# Side-chain lessons from an antibody against a HicB family nuclease

The target is a bacterial putative RNase H-like HicB family nuclease: MKGYVVVFEGDEASGYSAYSPDLPGVIAAGDTRGETEQLMWEAMIEHVAALREMGESVPEPATCADATVVDISAA

The starting antibody Fv, numbered sequentially along each chain: VH: QVQLVQSGGEVKKPGASVKVSCKASGYNFKGHYISWVRQAPGQGLEWMGWIVPRDGYTKYAQKVQGRVSMTIDTHTSTANMELRSLRSDDTAVYYCAKDLGYVLVSPKRYGMDVWGQGTTVTVSS VL: DVVMTQSPLSLPVTLGQPASISCRSSQSVLSRTGFTYLSWFQQRPGQSPRRLIYKVSNRDSGVPDRFSGSGSGTDFTLKISRVEAEDVGVYYCMQSLYFLITFGGGTKVEIK

In silico complex, binder last:
């Protein structure tokens, strides 16, 4: 099953934001990771519903994502 | 403090174009939508469209669809609205507003909470 | 598009008396998550609009508690419990659930 990738940025000190590479126009921001995840989930649902109501195509999930930490200090 | 500062007023002839800028400061520019709203003399508020600074995604009101372009300059935290093929009924004050888009889910970040000072565009022959 | 209809268009009130402004939407503005995206704005003469109320009944910071919002479904009301001279201006409702955000036509409040 393929779903939409969601990218979260930030930390508890600066706050969090989220976006999805395959779903332009949807963003969320919050004070905590959990709040931001909740807001992003709700925003994605409403956005897809709005696209369908307007008769516009819903972008398909197409992005695979992975993350790694590369230490470039010293050298 | 959150501020939206707009470019100065303009006088244009029918058929010309106008570009209104809106410089944002005091908040996370990429974390909020920008809406554009206009108000003809003695008339109510008319929403023109919104743009998402992070990805440039736009939605425009049907009445101005095809004549309007909204863009973002993230380096200067500036939103721009261009209206082409101007007509006399485009005479209005044009506002930008900090927005959360069409879905509002946060207690303190609901739409159009901060507005620019307005830019008067007069279209006359 | 969702049409937002306000009444009355003009509302002369006596200082210290209550004022009530009605807004009706052509379709529900209740989201799938159970929130109603109906806001109220005030525009004082010569000024930019200012948001007063969001999500039907939540006052913005710095908005006096004489302003209250209520309603459900498609019918919404903004009330000013005791009108003051500074409340003169035009009031607009706005829906922001759908892509195409829409405003009501405005209600001009003035002191008689």
């Amino acid at each position: 099953m393929k779903g939409y990738v969601v990218v979260f940025e930030g930390d508890e000190a600066s706050g969090y934001s989220a976006y999805s590479p395959d779903l332009p126009g949807v963003i969320a921001a919050g004070d905590t990771r959990g709040e931001t995840e909740q807001l992003m989930w709700e925003a994605m649902i409403e956005h897809v519903a709005a696209l369908r109501e307007m008769g516009e195509s819903v972008p398909e999930p197409a992005t695979c994502a992975d993350a790694t930490v590369v230490d470039i200090s010293a050298a | 403090q959150v501020q939206l500062v707009q470019s100065g007023g303009e006088v244009k002839k029918p058929g010309a174009s106008v570009k209104v800028s809106c410089k944002a400061s005091g908040y996370n520019f990429k974390g909020h939508y920008i809406s554009w709203v206009r108000q003809a003399p003695g008339q109510g508020l008319e929403w023109m469209g919104w743009i998402v600074p992070r990805d440039g995604y736009t939605k425009y009101a049907q009445k101005v669809q095809g004549r309007v372009s909204m863009t973002i300059d993230t380096h200067t935290s500036t939103a721009n609205m261009e209206l082409r093929s101007l007509r006399s009924d485009d005479t209005a004050v044009y506002y930008c507003a900090k927005d959360l888009g069409y879905v509002l889910v946060s207690p303190k970040r609901y739409g159009m909470d901060v507005w620019g000072q307005g830019t008067t565009v007069t279209v006359s022959s | 598009d969702v049409v937002m209809t306000q009444s009355p268009l003009s509302l002369p009130v006596t200082l210290g008396q209550p004022a009530s402004i009605s807004c009706r939407s052509s379709q529900s503005v209740l989201s799938r998550t159970g929130f109603t995206y109906l806001s109220w704005f005030q525009q004082r003469p010569g000024q930019s609009p200012r948001r007063l109320i969001y999500k039907v009944s939540n006052r913005d910071s710095g908005v006096p508690d004489r302003f209250s919002g209520s309603g459900s479904g498609t019918d919404f009301t903004l009330k000013i419990s005791r009108v003051e001279a500074e409340d003169v201006g035009v009031y607009y409702c706005m829906q922001s659930l759908y892509f195409l955000i829409t405003f009501g036509g405005g209600t001009k409040v003035e002191i008689k």

Every structure and outcome here is a computer prediction of the interface, not a laboratory measurement.

## Trial 1

Problem: How does heavy Y57L/V103I compare in predicted affinity with the template, our best design so far and for now the starting one?

Solution: It falls short. In the template, heavy Y57 in CDR-H2 lies against target P24, G25 and H47, and heavy V103 in CDR-H3 touches target E46. Leucine may fit poorly where a flat ring spans loop and helix, but the variant has no reliable pose to confirm this.

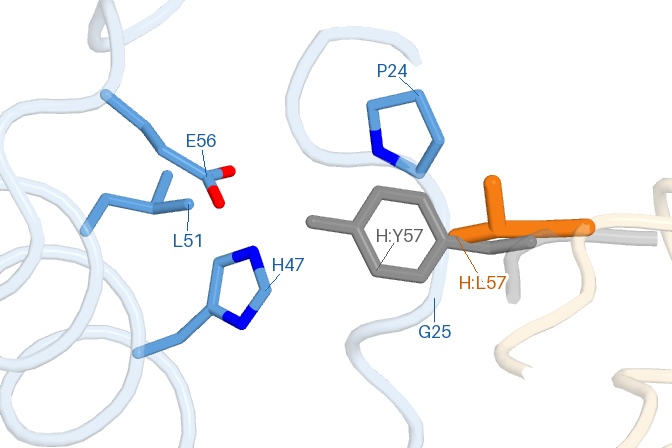
Heavy Y57L near target P24, G25 and H47, with the old side chain gray, the new one orange and the target blue. These views use one predicted model apiece and draw its polar contacts as dashes; the description keeps to bonds found in a majority of the models.

## Trial 2

Problem: Indicate whether heavy D55E/Y57D with light R32Y/Y98M raises, lowers or preserves predicted binding.

Solution: Lowers it. The heavy Y57 ring goes, as does the salt bridge from light R32 in CDR-L1 to target E46. Heavy D55, hydrogen-bonded to the target G25 backbone, lengthens, while light Y98 only grazed target E53. With the pose uncertain, no single replacement can be blamed.

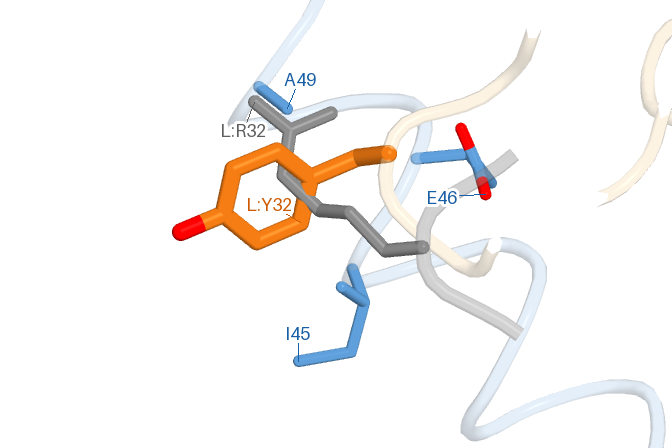
Light R32Y near target I45, E46 and A49.

## Trial 3

Problem: Is predicted binding diminished by heavy H32L/V52I with light R32H/L100D?

Solution: Yes, diminished. In the template, heavy H32 brushes target I27, and heavy V52 rests on target G25 and I27. Histidine is a poor substitute for light R32 in a salt bridge, and light L100D puts charge where leucine met hydrophobic target M54. Either could hurt, though no dependable pose emerges.

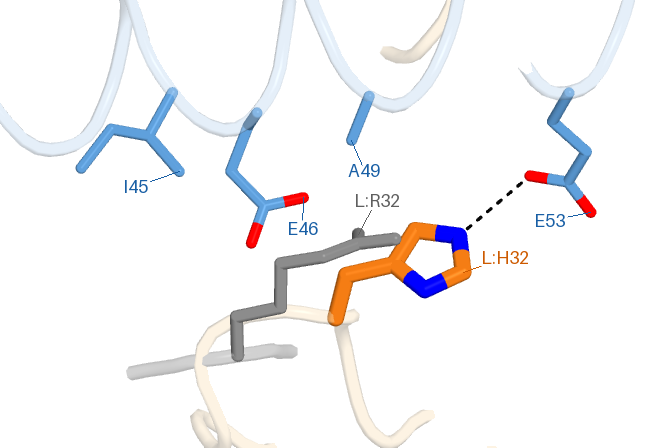
Light R32H near target E46, A49 and E53.

## Trial 4

Problem: Does heavy Y57D/Y102F lose predicted affinity?

Solution: Yes, affinity is predicted to fall. Heavy Y102 in CDR-H3 gives up the hydroxyl that bonded to target H47, and heavy Y57 gives up the ring that touched the same histidine. The variant's placement is doubtful, and the two effects cannot be separated.

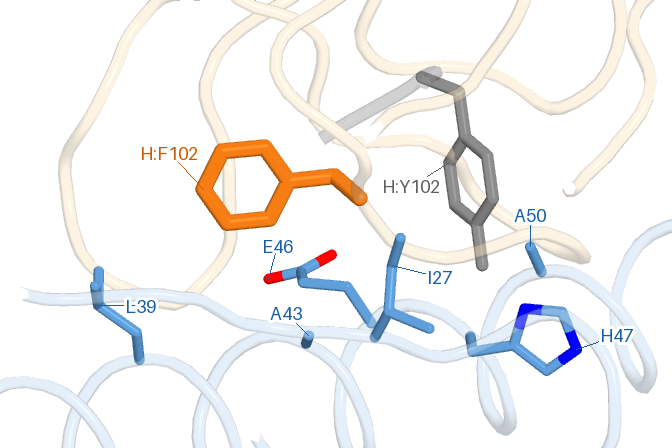
Heavy Y102F near target A43, E46 and H47, with the variant laid onto the template's pose.

## Trial 5

Problem: In predicted binding, is heavy K30A/Y57P with light F99L/L100I an improvement or a regression?

Solution: A large regression, with no trustworthy pose. Heavy K30 hardly reached target I27, but light F99 in CDR-L3 nestled among target H47, A50, L51 and M54, with light L100 also on that methionine. Losing two aromatic rings, while proline constrains CDR-H2, plausibly costs much of the fit.

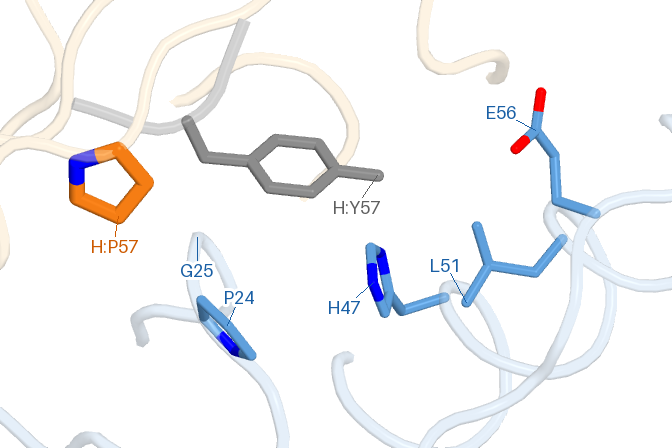
Heavy Y57P near target P24, G25 and H47.

## Trial 6

Problem: Does heavy Y33G with light R32S leave predicted binding unchanged?

Solution: No, it goes down. Heavy Y33 in CDR-H1 bonded to the target G25 backbone and covered target I27, and glycine has no side chain for either job. Serine also lacks the charge light R32 offered target E46. The new arrangement is unresolved.

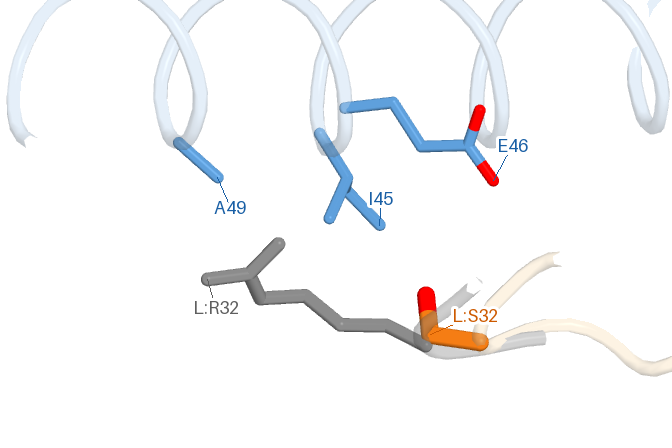
Light R32S near target I45, E46 and A49.

## Trial 7

Problem: How does heavy G31L/D55Q compare with the template in predicted affinity?

Solution: It falls short, and its pose is uncertain. Heavy G31 scarcely touched target I27, while heavy D55 met target P24 and the G25 backbone. Leucine might strain CDR-H1, or glutamine might disturb that backbone bond, but the contacts do not settle it.

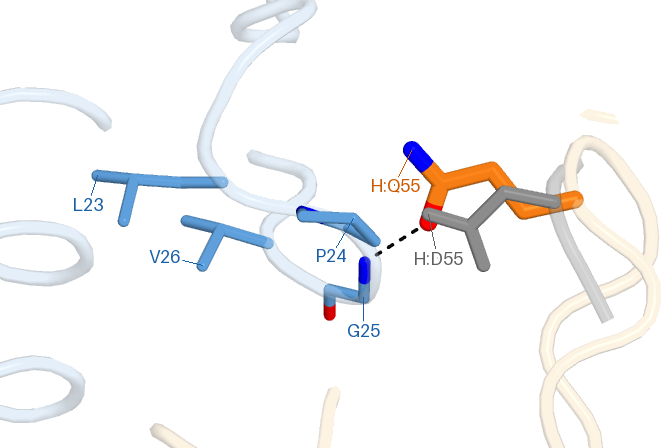
Heavy D55Q near target P24, G25 and V26.

## Trial 8

Problem: Indicate whether heavy R54Q/D55E/Y102L with light T33Q raises, lowers or preserves predicted binding.

Solution: Roughly preserves it, and the template stays. Heavy Q54 trades arginine's salt bridge to target E9 for a hydrogen bond, and heavy E55 keeps the target G25 backbone bond. Heavy L102 only skims target H47, and light Q33 contacts target E46 in place of E42. Salt bridges to target E46 and E56 vanish, while heavy N28 gains a bond to the target Y16 backbone. These exchanges apparently balance.

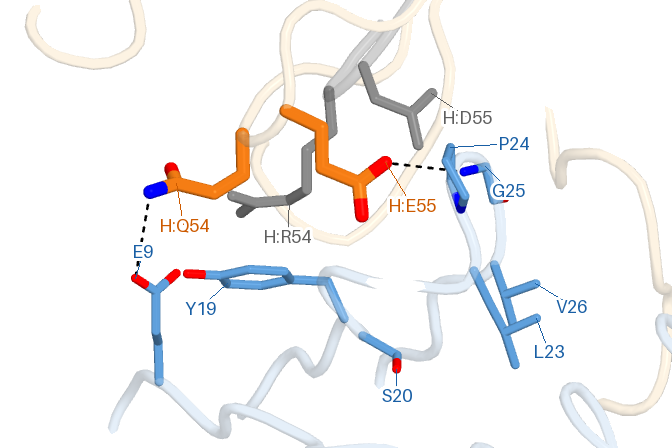
Heavy R54Q/D55E near target E9, Y19 and G25.

## Trial 9

Problem: Is predicted binding diminished by heavy Y33A with light F99L?

Solution: Yes, diminished. Alanine cannot make the heavy Y33 bond to target G25, and leucine offers less surface than light F99 to the target helix around A50. Both losses are plausible causes, although the variant cannot be placed with confidence.

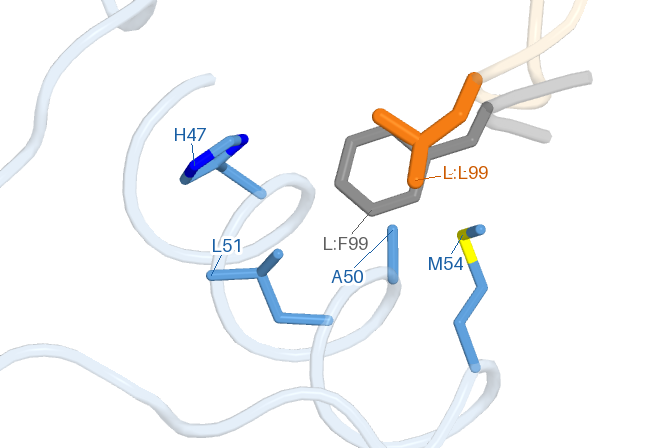
Light F99L near target H47, A50, L51 and M54.

## Trial 10

Problem: Does heavy Y57E with light T33S lose predicted affinity?

Solution: Yes, a loss is predicted. Light T33 leaned on target E42, and serine removes only a methyl group. Swapping the heavy Y57 ring for a carboxylate on an acidic target looks more disruptive, but without a firm pose that remains inference.

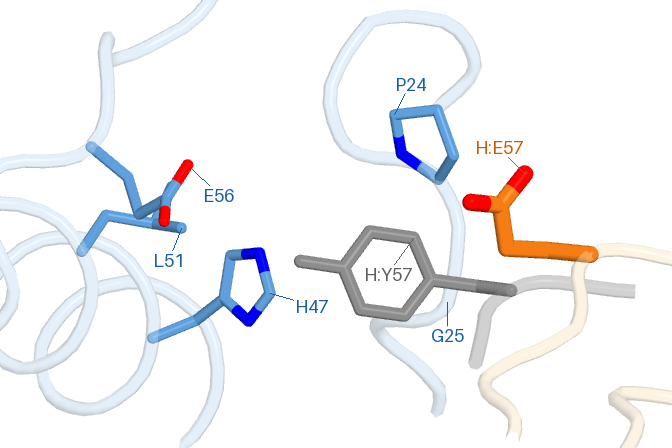
Heavy Y57E near target P24, H47 and E56.

## Trial 11

Problem: In predicted binding, is heavy Y57F/V103A/S106D with light L100H an improvement or a regression?

Solution: Neither; it performs on par and is not kept. Heavy F57 retains target P24, G25 and H47, suggesting that the ring matters more than the hydroxyl. Heavy A103 still meets target E46. Heavy D106 sits near the like charge of target E35, and light H100 loosens on target M54, perhaps offset by heavy V105 reaching target A28 and heavy Y102 bonding to the target H47 backbone.

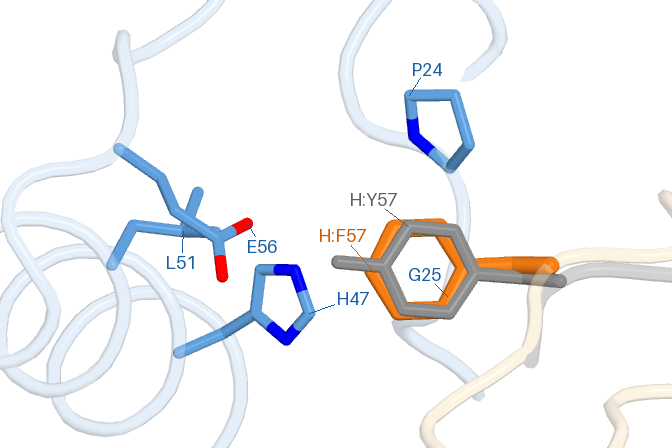
Heavy Y57F near target P24, G25 and H47.

## Trial 12

Problem: Does heavy K59R/L104A leave predicted binding unchanged?

Solution: No, it goes up, and this variant becomes the template. Heavy R59 in CDR-H2 keeps lysine's salt bridge to target E56. Heavy L104 had no steady contact, whereas alanine just brushes target L39. Arginine may pair better, or alanine may let CDR-H3 settle closer; the contacts change too little to say.

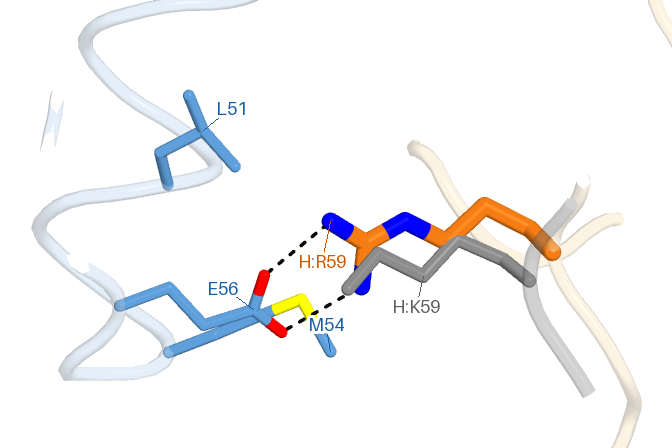
Heavy K59R near target M54 and E56.

## Trial 13

Problem: How does heavy N28Q/R54H/Y57S with light F99Y compare with the template in predicted affinity?

Solution: It falls short. Heavy Q28, heavy S57 and light Y99 form hydrogen bonds to target G15, G25 and H47, respectively. However, heavy H54 loses the salt bridge to target E9, heavy S57 leaves target P24 and H47, and light Y99 leaves target L51. The new bonds apparently cannot repay the lost packing and charge pairing.

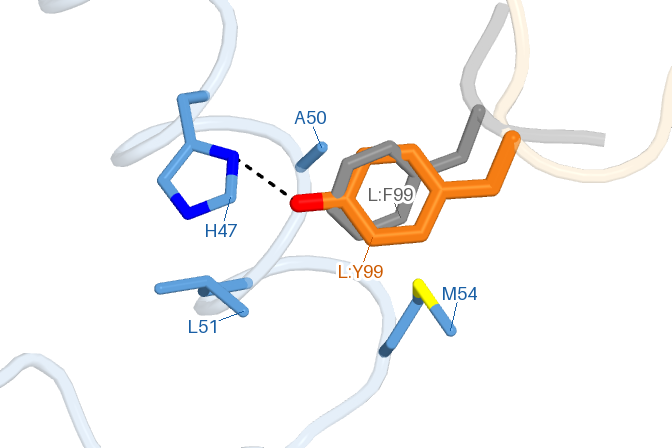
Light F99Y near target H47, A50, L51 and M54.

## Trial 14

Problem: Indicate whether light R32Y/F99Y raises, lowers or preserves predicted binding.

Solution: Lowers it. Light Y32 bonds to the backbone of target I45 and E46 but forfeits the salt bridge. Light Y99 bonds to target H47 while slipping off target A50 and L51. Its hydroxyl may suit this hydrophobic patch poorly, though neither replacement is tested alone.

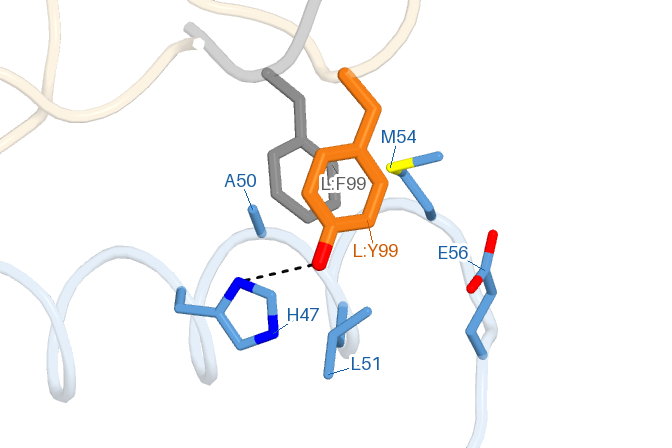
Light F99Y near target H47, A50, L51 and M54.

## Trial 15

Problem: Is predicted binding diminished by heavy Y57K with light R32P?

Solution: Yes, diminished. Heavy K57 keeps only target G25, and light P32 touches target A49 in place of pairing with target E46. Light S31 and T33 pick up hydrogen bonds to that glutamate, evidently not enough. A positive charge at heavy 57 seems no substitute for the ring either.

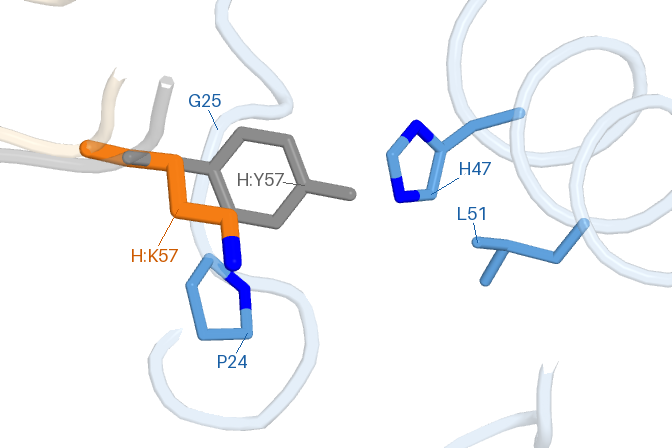
Heavy Y57K near target P24, G25 and H47.

## Trial 16

Problem: Does heavy V105Q/M112T with light T33S/I101F lose predicted affinity?

Solution: No, a large gain is predicted, and this variant becomes the template. Light S33 hydrogen-bonds to target E46, where threonine engaged target E42. Heavy Q105 newly grazes target I27, A28, A29 and L39, while heavy T112 and light F101, like their predecessors, make no steady contact.

Elsewhere, heavy Y33 bonds to the target I27 backbone, heavy R109 meets target D31, and heavy Y110 bonds to the target S14 backbone. Light R32 lets go of target E46, so that salt bridge appears dispensable. The loops probably reseat together, and light T33S, also present in trial 10, cannot claim the credit alone.

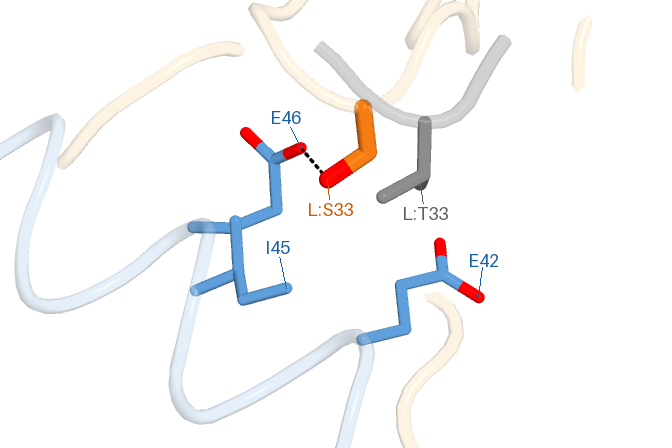
Light T33S near target E42, I45 and E46, with the earlier binder laid onto the variant's pose.

## Trial 17

Problem: In predicted binding, is heavy V52S/Y102N an improvement or a regression?

Solution: An improvement, and it becomes the template. Heavy S52 keeps target G25 but releases target I27, which heavy R54 now contacts. Heavy Y102 was by now only skimming target A43, E46 and H47, and asparagine makes no steady contact. Heavy H32 gains target A29, while heavy Y110 leaves target S14 and G15. Smaller side chains may let neighbors settle, but the contacts do not clearly explain the gain.

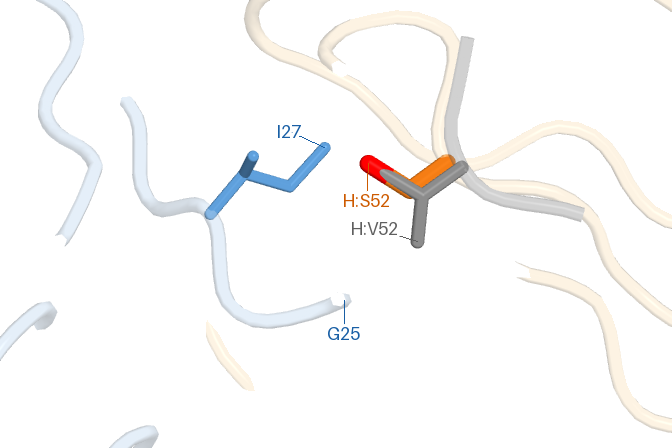
Heavy V52S near target G25 and I27.

## Trial 18

Problem: Does heavy R59T with light F35L leave predicted binding unchanged?

Solution: No, it goes down, and the template stays. Short, neutral threonine loses the heavy R59 salt bridge to target E56, and heavy R109 loses its own to target D31. Light L35 still touches target E42, as phenylalanine did, so the lost charge pairs are the likelier cause.

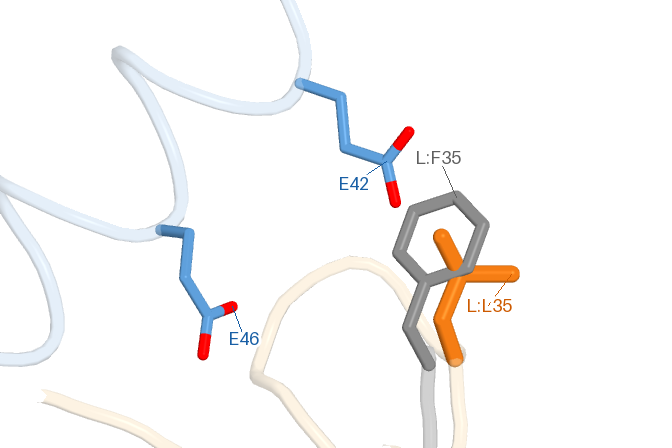
Light F35L near target E42 and E46.

## What this target wants

The best design comes from trial 17 and carries heavy V52S/K59R/Y102N/L104A/V105Q/M112T with light T33S/I101F. It is predicted to bind far better than the start, with a confidently modelled interface.

Its sequence: VH: QVQLVQSGGEVKKPGASVKVSCKASGYNFKGHYISWVRQAPGQGLEWMGWISPRDGYTRYAQKVQGRVSMTIDTHTSTANMELRSLRSDDTAVYYCAKDLGNVAQSPKRYGTDVWGQGTTVTVSS VL: DVVMTQSPLSLPVTLGQPASISCRSSQSVLSRSGFTYLSWFQQRPGQSPRRLIYKVSNRDSGVPDRFSGSGSGTDFTLKISRVEAEDVGVYYCMQSLYFLFTFGGGTKVEIK

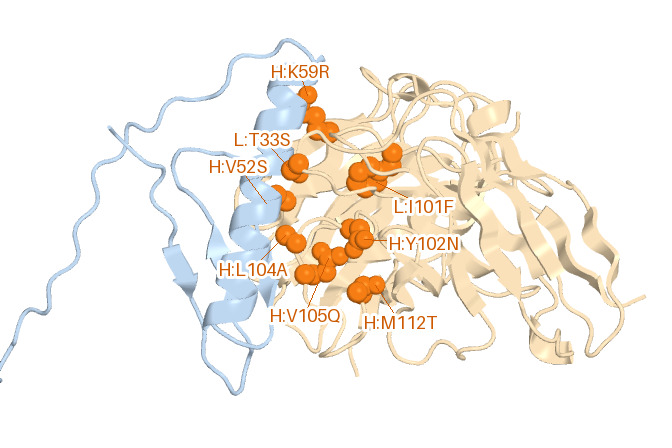
The final complex, with the target pale blue, the binder pale orange and side chains that differ from the start as orange spheres.

Although no replacement is tested singly, the predictions favor three aromatic anchors. Heavy Y33 bonds to the backbone of target G25 and I27. A ring at heavy 57 spans target P24, G25 and H47. Light F99 covers target H47, A50, L51 and M54, supported by light Y98 and L100.

Around these, they favor positive side chains facing the target's acids: heavy R54 with E9, heavy R59 with E56, heavy R109 with D31 and light K55 with E42. Hydroxyls serve too, with light S31 and S33 bonding to target E46 and light Y37 to target E42. Heavy D55 adds a bond to the target G25 backbone. Small heavy A104 and S106 lie close enough to pair backbone to backbone with target A29, and heavy 52 and 102 accept small polar residues.

The predictions argue against shrinking heavy Y33, removing the ring at heavy 57, putting leucine or tyrosine at light 99, or giving up the positive charge at heavy 59. Extra hydrogen bonds do not seem to make up for lost aromatic packing.